The surface covered by the binder, a nanobody, spans strands, loops and neighbouring helices of a CPCC family cysteine-rich protein from Flavobacteriaceae. Every structure and outcome here is a model's prediction, untested by experiment.

Target (possibly one domain of the protein): MRERKTFDTSKLSKEDLRLLESFHNRRRRINSFISKNDLKLTTCPGCGFPTFTEDWFHEICGVCNWQNDGQDDPHADEVWGGPNYKLSLTENRLNICRTLEEKSKALNGVAMQDPNEIMDVLKAHQKRMDSFDDDKMMNALRDDPIWEEWTKARKEVLNDLIKR

Starting nanobody: QVQLQESGGGLEQPGGSLRLSCATSGVTRLIYTIGWYRQAPGKQRELVATFIPGGIIDYADFVEGRFTISRDNAKNTVYLQMNGLRPEDTAVYYCHAAVELREAFAYRSYWGQGTQVTVSS

Structure prediction before any mutation:
């Protein structure tokens, strides 16, 4: 049984509400694309990107690290605990939207909107992550340079989701 | 099949120590994170300690240096050494691993069955 607490929405600014709207617009666009093309993917409720399989329960998003526990709207403000600890979906969505805006400014670009381009980025990143040898990674000592290479590759996904 | 099996729980007095073990089997893909969570009755499950990529360790603030996570890759086992036990540490302790998927840009979460730790005066 999940213990429920609620994220305090009294602290949301007008900017926060606009960021949340940008999340919902992105997710709706991607969901429409998934449905139209009969893709076997599910959008992450934490970031809106199509990172999950259709068997999404217990999956952890490769973009935002949200651990999918069935929480979604209208329960986005609730804190369900577990691996998401004290994080609500609302807070996770805001964190990602802020990060995308920060990266857009830093890279002089805009967050990618076209679902085809987003899918290409995610597929390319999954292919790159798959190129790391699983046995070698599991046995590598913490100072092995493969960890730095892996970490760098893993972190670049949000940069690549900025269209320049 | 991925399986996580916890052991080492039990009854202890305040100030005492316990060592929890989590044996992993059936893992064929990269483990992204592996560590320990706990859940007391009526409370949310919360992080205790976990390895994150690069061998970096993330401890919850309430640990306050009392617990140490370690691993033995040759034995596919992760440990939680719990010292300075307090009554508020009473909970079921769960092993958790996030394992890479091939079919999506995501990880699959796996949980053990849990081991009870009880600290009483």
């Amino acid at each position: 049984m999940r213990e429920r607490k609620t994220f305090d929405t009294s602290k949301l600014s007008k900017e926060d509400l606009r960021l949340l709207e940008s999340f919902h617009n992105r997710r709706r666009r991607i969901n429409s694309f998934i449905s139209k093309n009969d893709l076997k993917l599910t959008t992450c409720p934490g970031c809106g990107f199509p990172t999950f399989t259709e068997d999404w329960f217990h999956e952890i998003c490769g973009v935002c690290n949200w651990q999918n526990d069935g929480q979604d709207d209208p329960h986005a403000d609730e804190v369900w605990g577990g691996p998401n600890y004290k994080l609500s979906l609302t807070e996770n969505r805001l964190n990602i939207c802020r990060t995308l805006e920060e990266k857009s400014k830093a890279l002089n670009g805009v967050a990618m909107q076209d679902p085809n381009e987003i899918m290409d980025v995610l597929k390319a990143h999954q292919k790159r992550m798959d190129s790391f040898d699983d046995d070698k990674m599991m046995n590598a000592l913490r100072d092995d340079p493969i960890w730095e290479e892996w970490t760098k590759a893993r972190k670049e996904v949000l940069n690549d989701l900025i269209k320049r | 099949q991925v399986q996580l099996q916890e052991s080492g729980g039990g009854l202890e007095q305040p100030g005492g120590s316990l060592r929890l073990s989590c044996a992993t089997s059936g893992v064929t893909r990269l483990i992204y994170t592996i560590g320990w969570y706990r859940q007391a009755p009526g409370k949310q499950r919360e992080l205790v300690a976990t390895f994150i990529p690069g061998g970096i360790i993330d401890y919850a603030d309430f640990v306050e240096g009392r617990f140490t996570i370690s691993r033995d890759n040759a034995k596919n086992t992760v440990y939680l050494q719990m010292n300075g036990l307090r009554p508020e540490d009473t909970a079921v302790y769960y092993c958790h691993a996030a394992v890479e998927l091939r079919e999506a840009f995501a990880y699959r979460s796996y949980w053990g069955q849990g081991t009870q730790v009880t600290v009483s005066s």

Numbering runs sequentially along each chain, not by an antibody scheme. Mutations are always in the binder, and each step is made on, and compared with, the best design so far.

## Step 1: T33V

Does T33V exceed, match or fall short of the starting design's binding?

Prediction: It exceeds it, and V33 is kept. In CDR1, threonine makes no steady target contact, whereas valine grazes target I60, which binder A98 now also meets. Replacing a hydroxyl with a methyl probably suits this nonpolar spot.

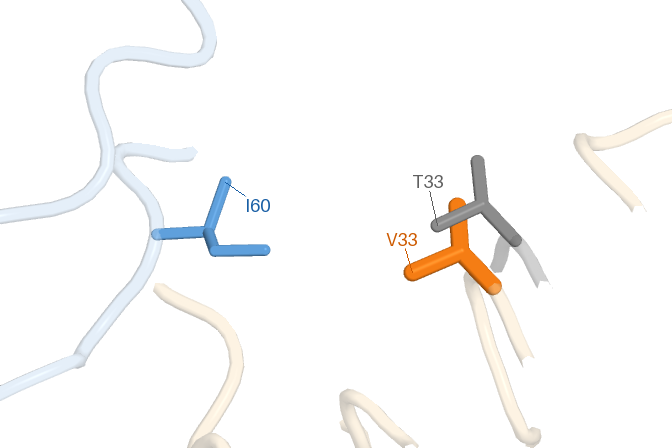
T33V beside target I60, with the old side chain in gray, the new one in orange and target residues in blue. Each close-up shows one of several predicted models, with close polar atoms joined by dashes; only those that persist from model to model count as bonds in the text.

## Step 2: I31V and E103L

Do I31V and E103L together enhance affinity?

Prediction: No, it is greatly diminished, and both are dropped. CDR1 residue 31 only brushes target M138 either way. In CDR3, E103 rests against target T53, while leucine merely skims target Q126, and binder F105 shifts away from target G62 and V63. The loop may be disturbed, though neither mutation is tested alone.

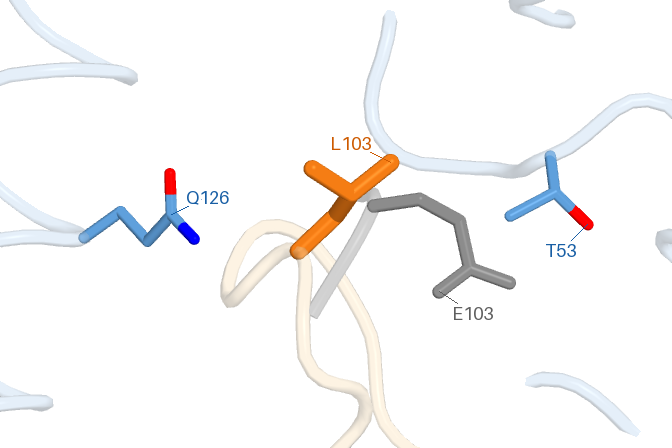
E103L with target T53 and Q126.

## Step 3: P53A and R102S

Do P53A and R102S tend to improve or spoil binding?

Prediction: They tend to improve it, and both stay. CDR2 alanine lies against target W147 and W150, as proline does, and CDR3 residue 102 has no steady contact in either form. The binder backbone gains hydrogen bonds from G55 to target R142 and from L101 to target Q126, so the loops may settle more comfortably.

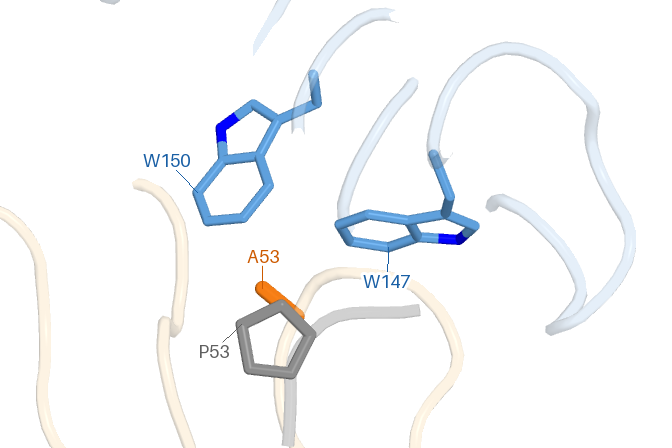
P53A with target W147 and W150.

## Step 4: L30P and A53L

Characterise the binding outcome of L30P with A53L.

Prediction: Severely impaired binding, so neither is kept. CDR1 leucine 30 nestles against target M137 and W150, but proline meets target D134 instead. The larger L53 adds target M137 to its tryptophan contacts. Pulling residue 30 off this hydrophobic patch is a plausible cost, although crowding at 53 could contribute.

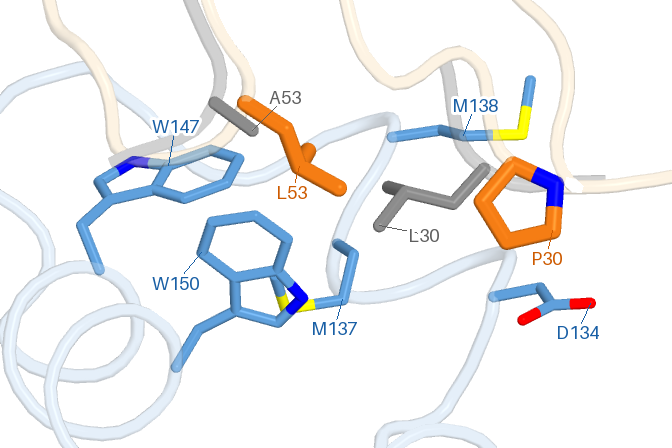
L30P and A53L with target D134, M137, M138, W147 and W150.

## Step 5: V33T and A53P

Determine whether reverting with V33T and A53P retains the binding of the best design so far.

Prediction: It falls far short, so V33 and A53 remain. Binder residues 33 and 98 lose target I60, and P53 touches target W150 but not W147. This variant differs from the start only by R102S, which suggests that serine alone does not account for the earlier gains.

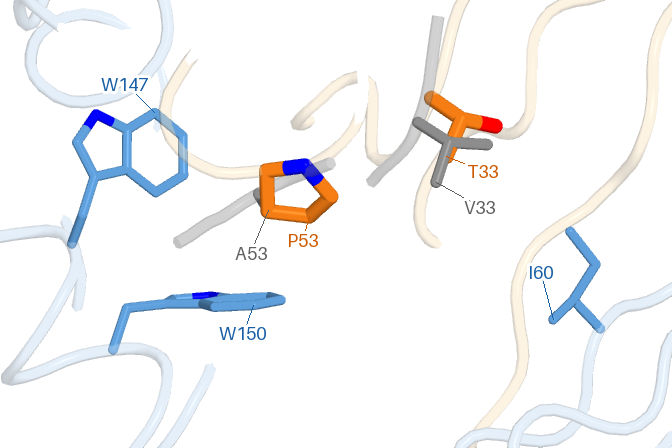
A53P and V33T with target I60, W147 and W150.

## Step 6: H96S

Does the H96S variant show enhanced affinity?

Prediction: No, it is comparable, and H96 stays. At the base of CDR3, histidine lightly touches target I60 and Q67, while the shorter serine has no steady partner. Binder A98 also loses target I60, so these contacts appear dispensable here.

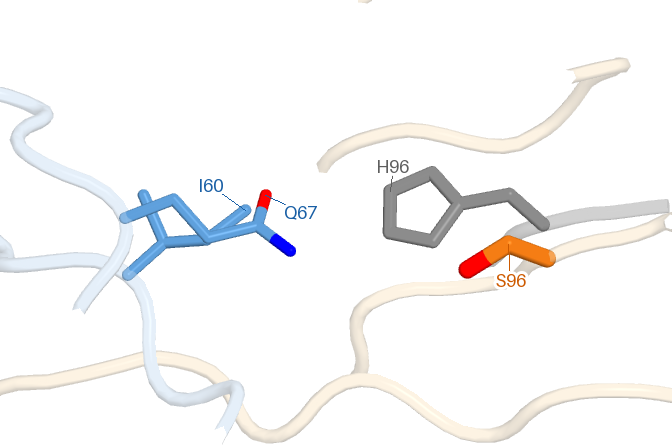
H96S with target I60 and Q67.

## Step 7: G54R and Y107F

Is binding helped or harmed by G54R with Y107F?

Prediction: It is badly harmed, and the pair is dropped. CDR2 glycine just reaches target W147 and T151, whereas arginine lies along W147 and M138 and hydrogen-bonds to the M138 backbone. In CDR3, F107 keeps target I60 and leans on W150 and R154, but lacks tyrosine's hydrogen bond to R154. Binder Y32 also loses its bond to target N65. The lost bonds may matter, but neither mutation can be singled out.

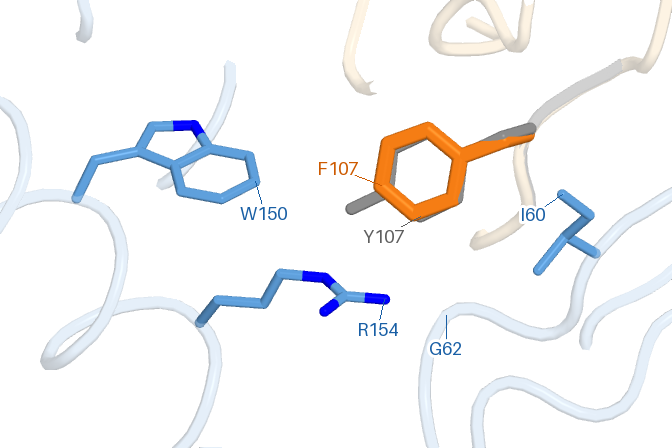
Y107F with target I60, G62, W150 and R154.

## Step 8: G54R and L101D

What is the binding outcome of G54R with L101D?

Prediction: Improved binding, and both are carried forward. Where glycine offers little, R54 now rests against target W147 and R142, hydrogen-bonding to the R142 backbone. CDR3 aspartate gives up leucine's contact with target E59 but keeps the backbone bond to target Q126. Arginine's effect seems to depend on the accompanying mutation.

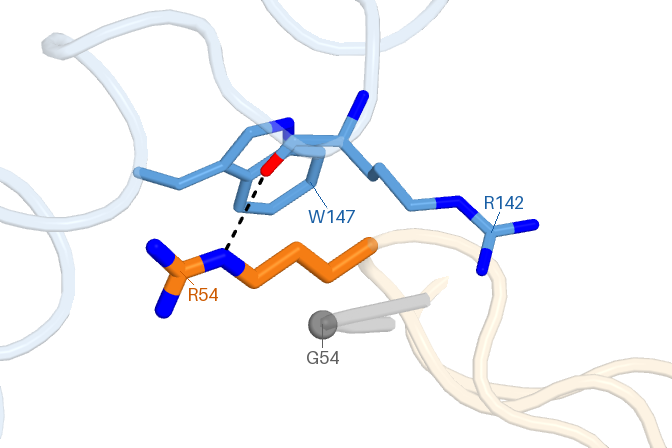
G54R with target R142 and W147, the old binder laid onto the new pose.

## Step 9: L30I and S109T

Determine whether L30I with S109T exceeds, retains or falls short of the current binding.

Prediction: It falls well short, and both are discarded. Unlike leucine, I30 misses target W147 and W150, touching D134 and M137. In CDR3, S109 hydrogen-bonds to the backbone of target F57, H58 and E59, while threonine bonds only to H58. Both new side chains branch close to the backbone, which may fit these sites poorly.

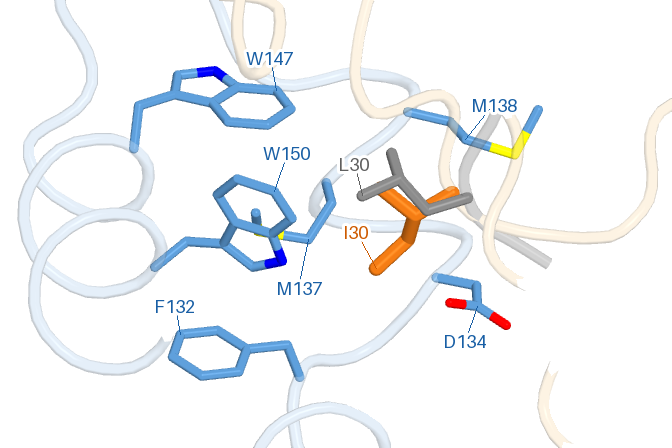
L30I with target F132, D134, M137, M138, W147 and W150.

## Step 10: A53W and G55E

Is affinity enhanced by A53W and G55E?

Prediction: No, it is diminished, so neither stays. W53 reaches target W150 as well as alanine's partner W147. E55, like glycine, only grazes target R142 and forms no salt bridge. Binder R54 loses its bond to the R142 backbone, perhaps because the added bulk displaces CDR2.

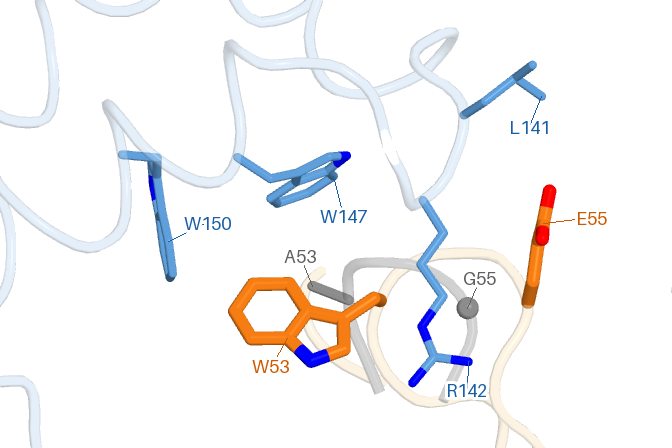
A53W and G55E with target L141, R142, W147 and W150.

## Step 11: R54V and F105M

Do R54V and F105M improve binding or spoil it?

Prediction: They spoil it markedly and are dropped. V54 keeps target W147 but loses R142. In CDR3, F105 sits among target L41, T51, M119, L122 and K123, of which methionine keeps only T51 and L122 while adding Q126. A flexible chain probably fills this pocket less well than a ring, though either mutation could be responsible.

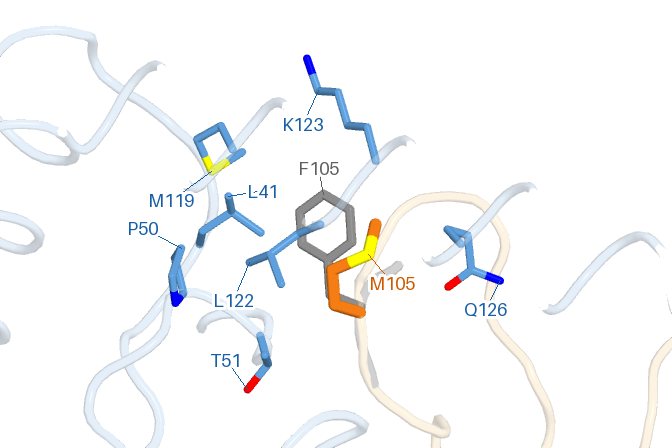
F105M with target L41, P50, T51, M119, L122, K123 and Q126.

## Step 12: Y107W

Characterise binding after Y107W.

Prediction: Greatly impaired, so Y107 stays. Tryptophan preserves the backbone bond to target I60 and the contacts with I60 and W150, but loses all of tyrosine's interaction with target R154. This lone mutation suggests that the site accommodates a fused ring poorly.

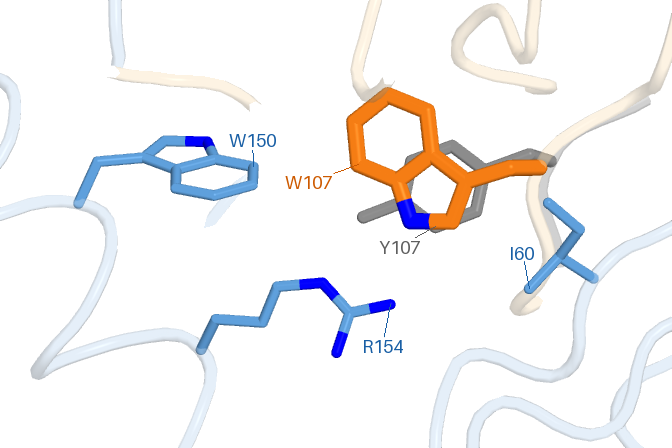
Y107W with target I60, W150 and R154.

## Step 13: D101P and R108W

How does the variant with D101P and R108W compare in binding?

Prediction: It falls far short and is set aside. P101, which has no backbone NH, loses aspartate's backbone bond to target Q126. In CDR3, R108 touches target T53 and forms a salt bridge with E59, whereas tryptophan lies uncharged against target D55 and E59. Both polar losses plausibly contribute.

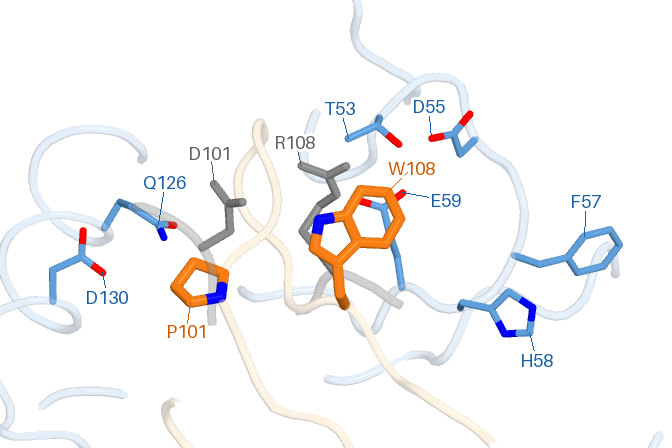
R108W and D101P with target T53, D55, F57, H58, E59, Q126 and D130.

## Step 14: R29V and R108H

Does R29V with R108H show enhanced affinity?

Prediction: No, it is sharply diminished, and both arginines stay. CDR1 R29 forms salt bridges with target D130 and D134, as R108 does with target E59. Valine and a mostly neutral histidine are unlikely to replace these, but the variant cannot be placed reliably, so its contacts are unknown.

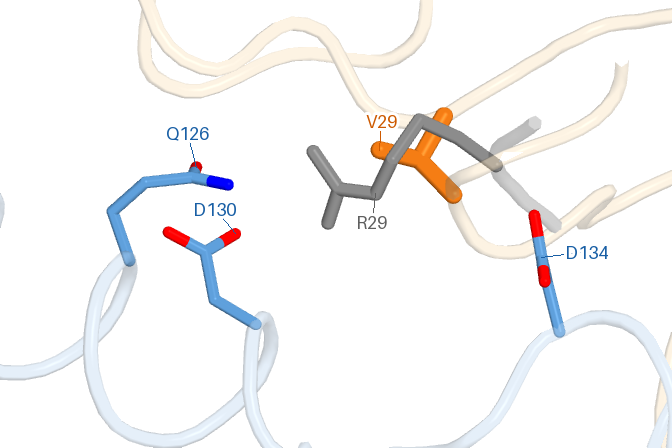
R29V with target Q126, D130 and D134.

## Step 15: Y32G and S109N

Would Y32G with S109N tend to help or hurt binding?

Prediction: It hurts considerably, and neither is kept. CDR1 Y32 rests against target I60, N65 and W150 and hydrogen-bonds to N65. Glycine removes that side chain, and asparagine may be too large for serine's place beside the target backbone. The modelled pose is too uncertain to confirm either idea.

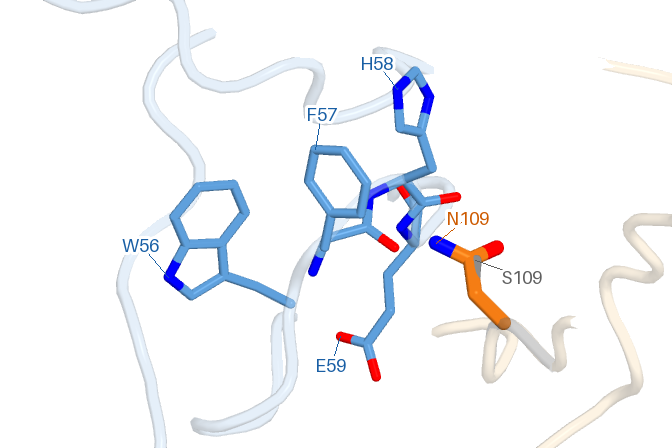
S109N with target W56, F57, H58 and E59, the variant laid onto the earlier design's pose.

## Step 16: D58N and Y107F

Characterise the binding outcome of D58N with Y107F.

Prediction: Improved binding, and both are kept. CDR2 aspartate only brushes target G82, while asparagine, whose amide can donate hydrogen bonds, bonds to the G82 backbone and touches target Y85. F107 loses the hydrogen bond to target R154 but still meets I60, W150 and R154. The hydroxyl therefore seems unnecessary here, in contrast to what step 7 might suggest, though the gain belongs to the pair.

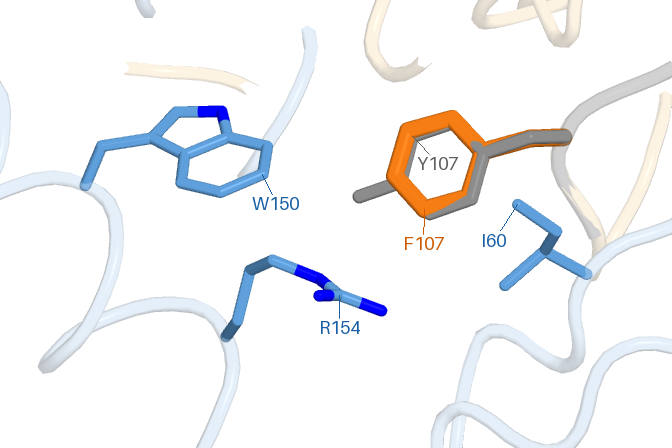
Y107F with target I60, W150 and R154.

## What the target wants

The best design overall carries T33V, P53A, G54R, D58N, L101D, R102S and Y107F. It is predicted to bind far better than the start, with a confidently modelled interface.

Final nanobody: QVQLQESGGGLEQPGGSLRLSCATSGVTRLIYVIGWYRQAPGKQRELVATFIARGIINYADFVEGRFTISRDNAKNTVYLQMNGLRPEDTAVYYCHAAVEDSEAFAFRSYWGQGTQVTVSS

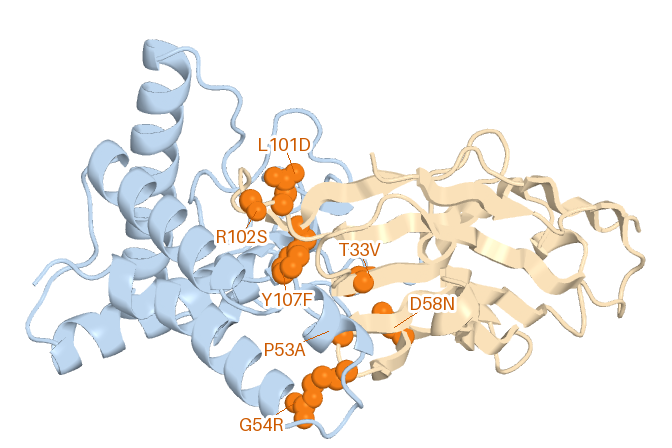
The final complex, with the target in pale blue, the binder in pale orange and side chains that differ from the start as orange spheres.

The predictions favor a hydrophobic centre around target I60, M137, W147 and W150, covered by binder L30, Y32, V33, a small residue at 53 and a single aromatic ring at 107. Binder F105 fills a separate pocket by target M119 and L122.

Around these, they favor arginine at 29 for target D130 and D134, arginine at 108 for target E59, and a small serine at 109 beside the target backbone. Binder R54 and N58 add hydrogen bonds to the backbone of target R142 and G82, each in a favorable pairing.

They disfavor tryptophan at 107 and, less certainly because the mutations come in pairs, bulk at 53 or 109, proline at 30 or 101, isoleucine at 30, and removal of the rings at 32 and 105 or the charges at 29 and 108.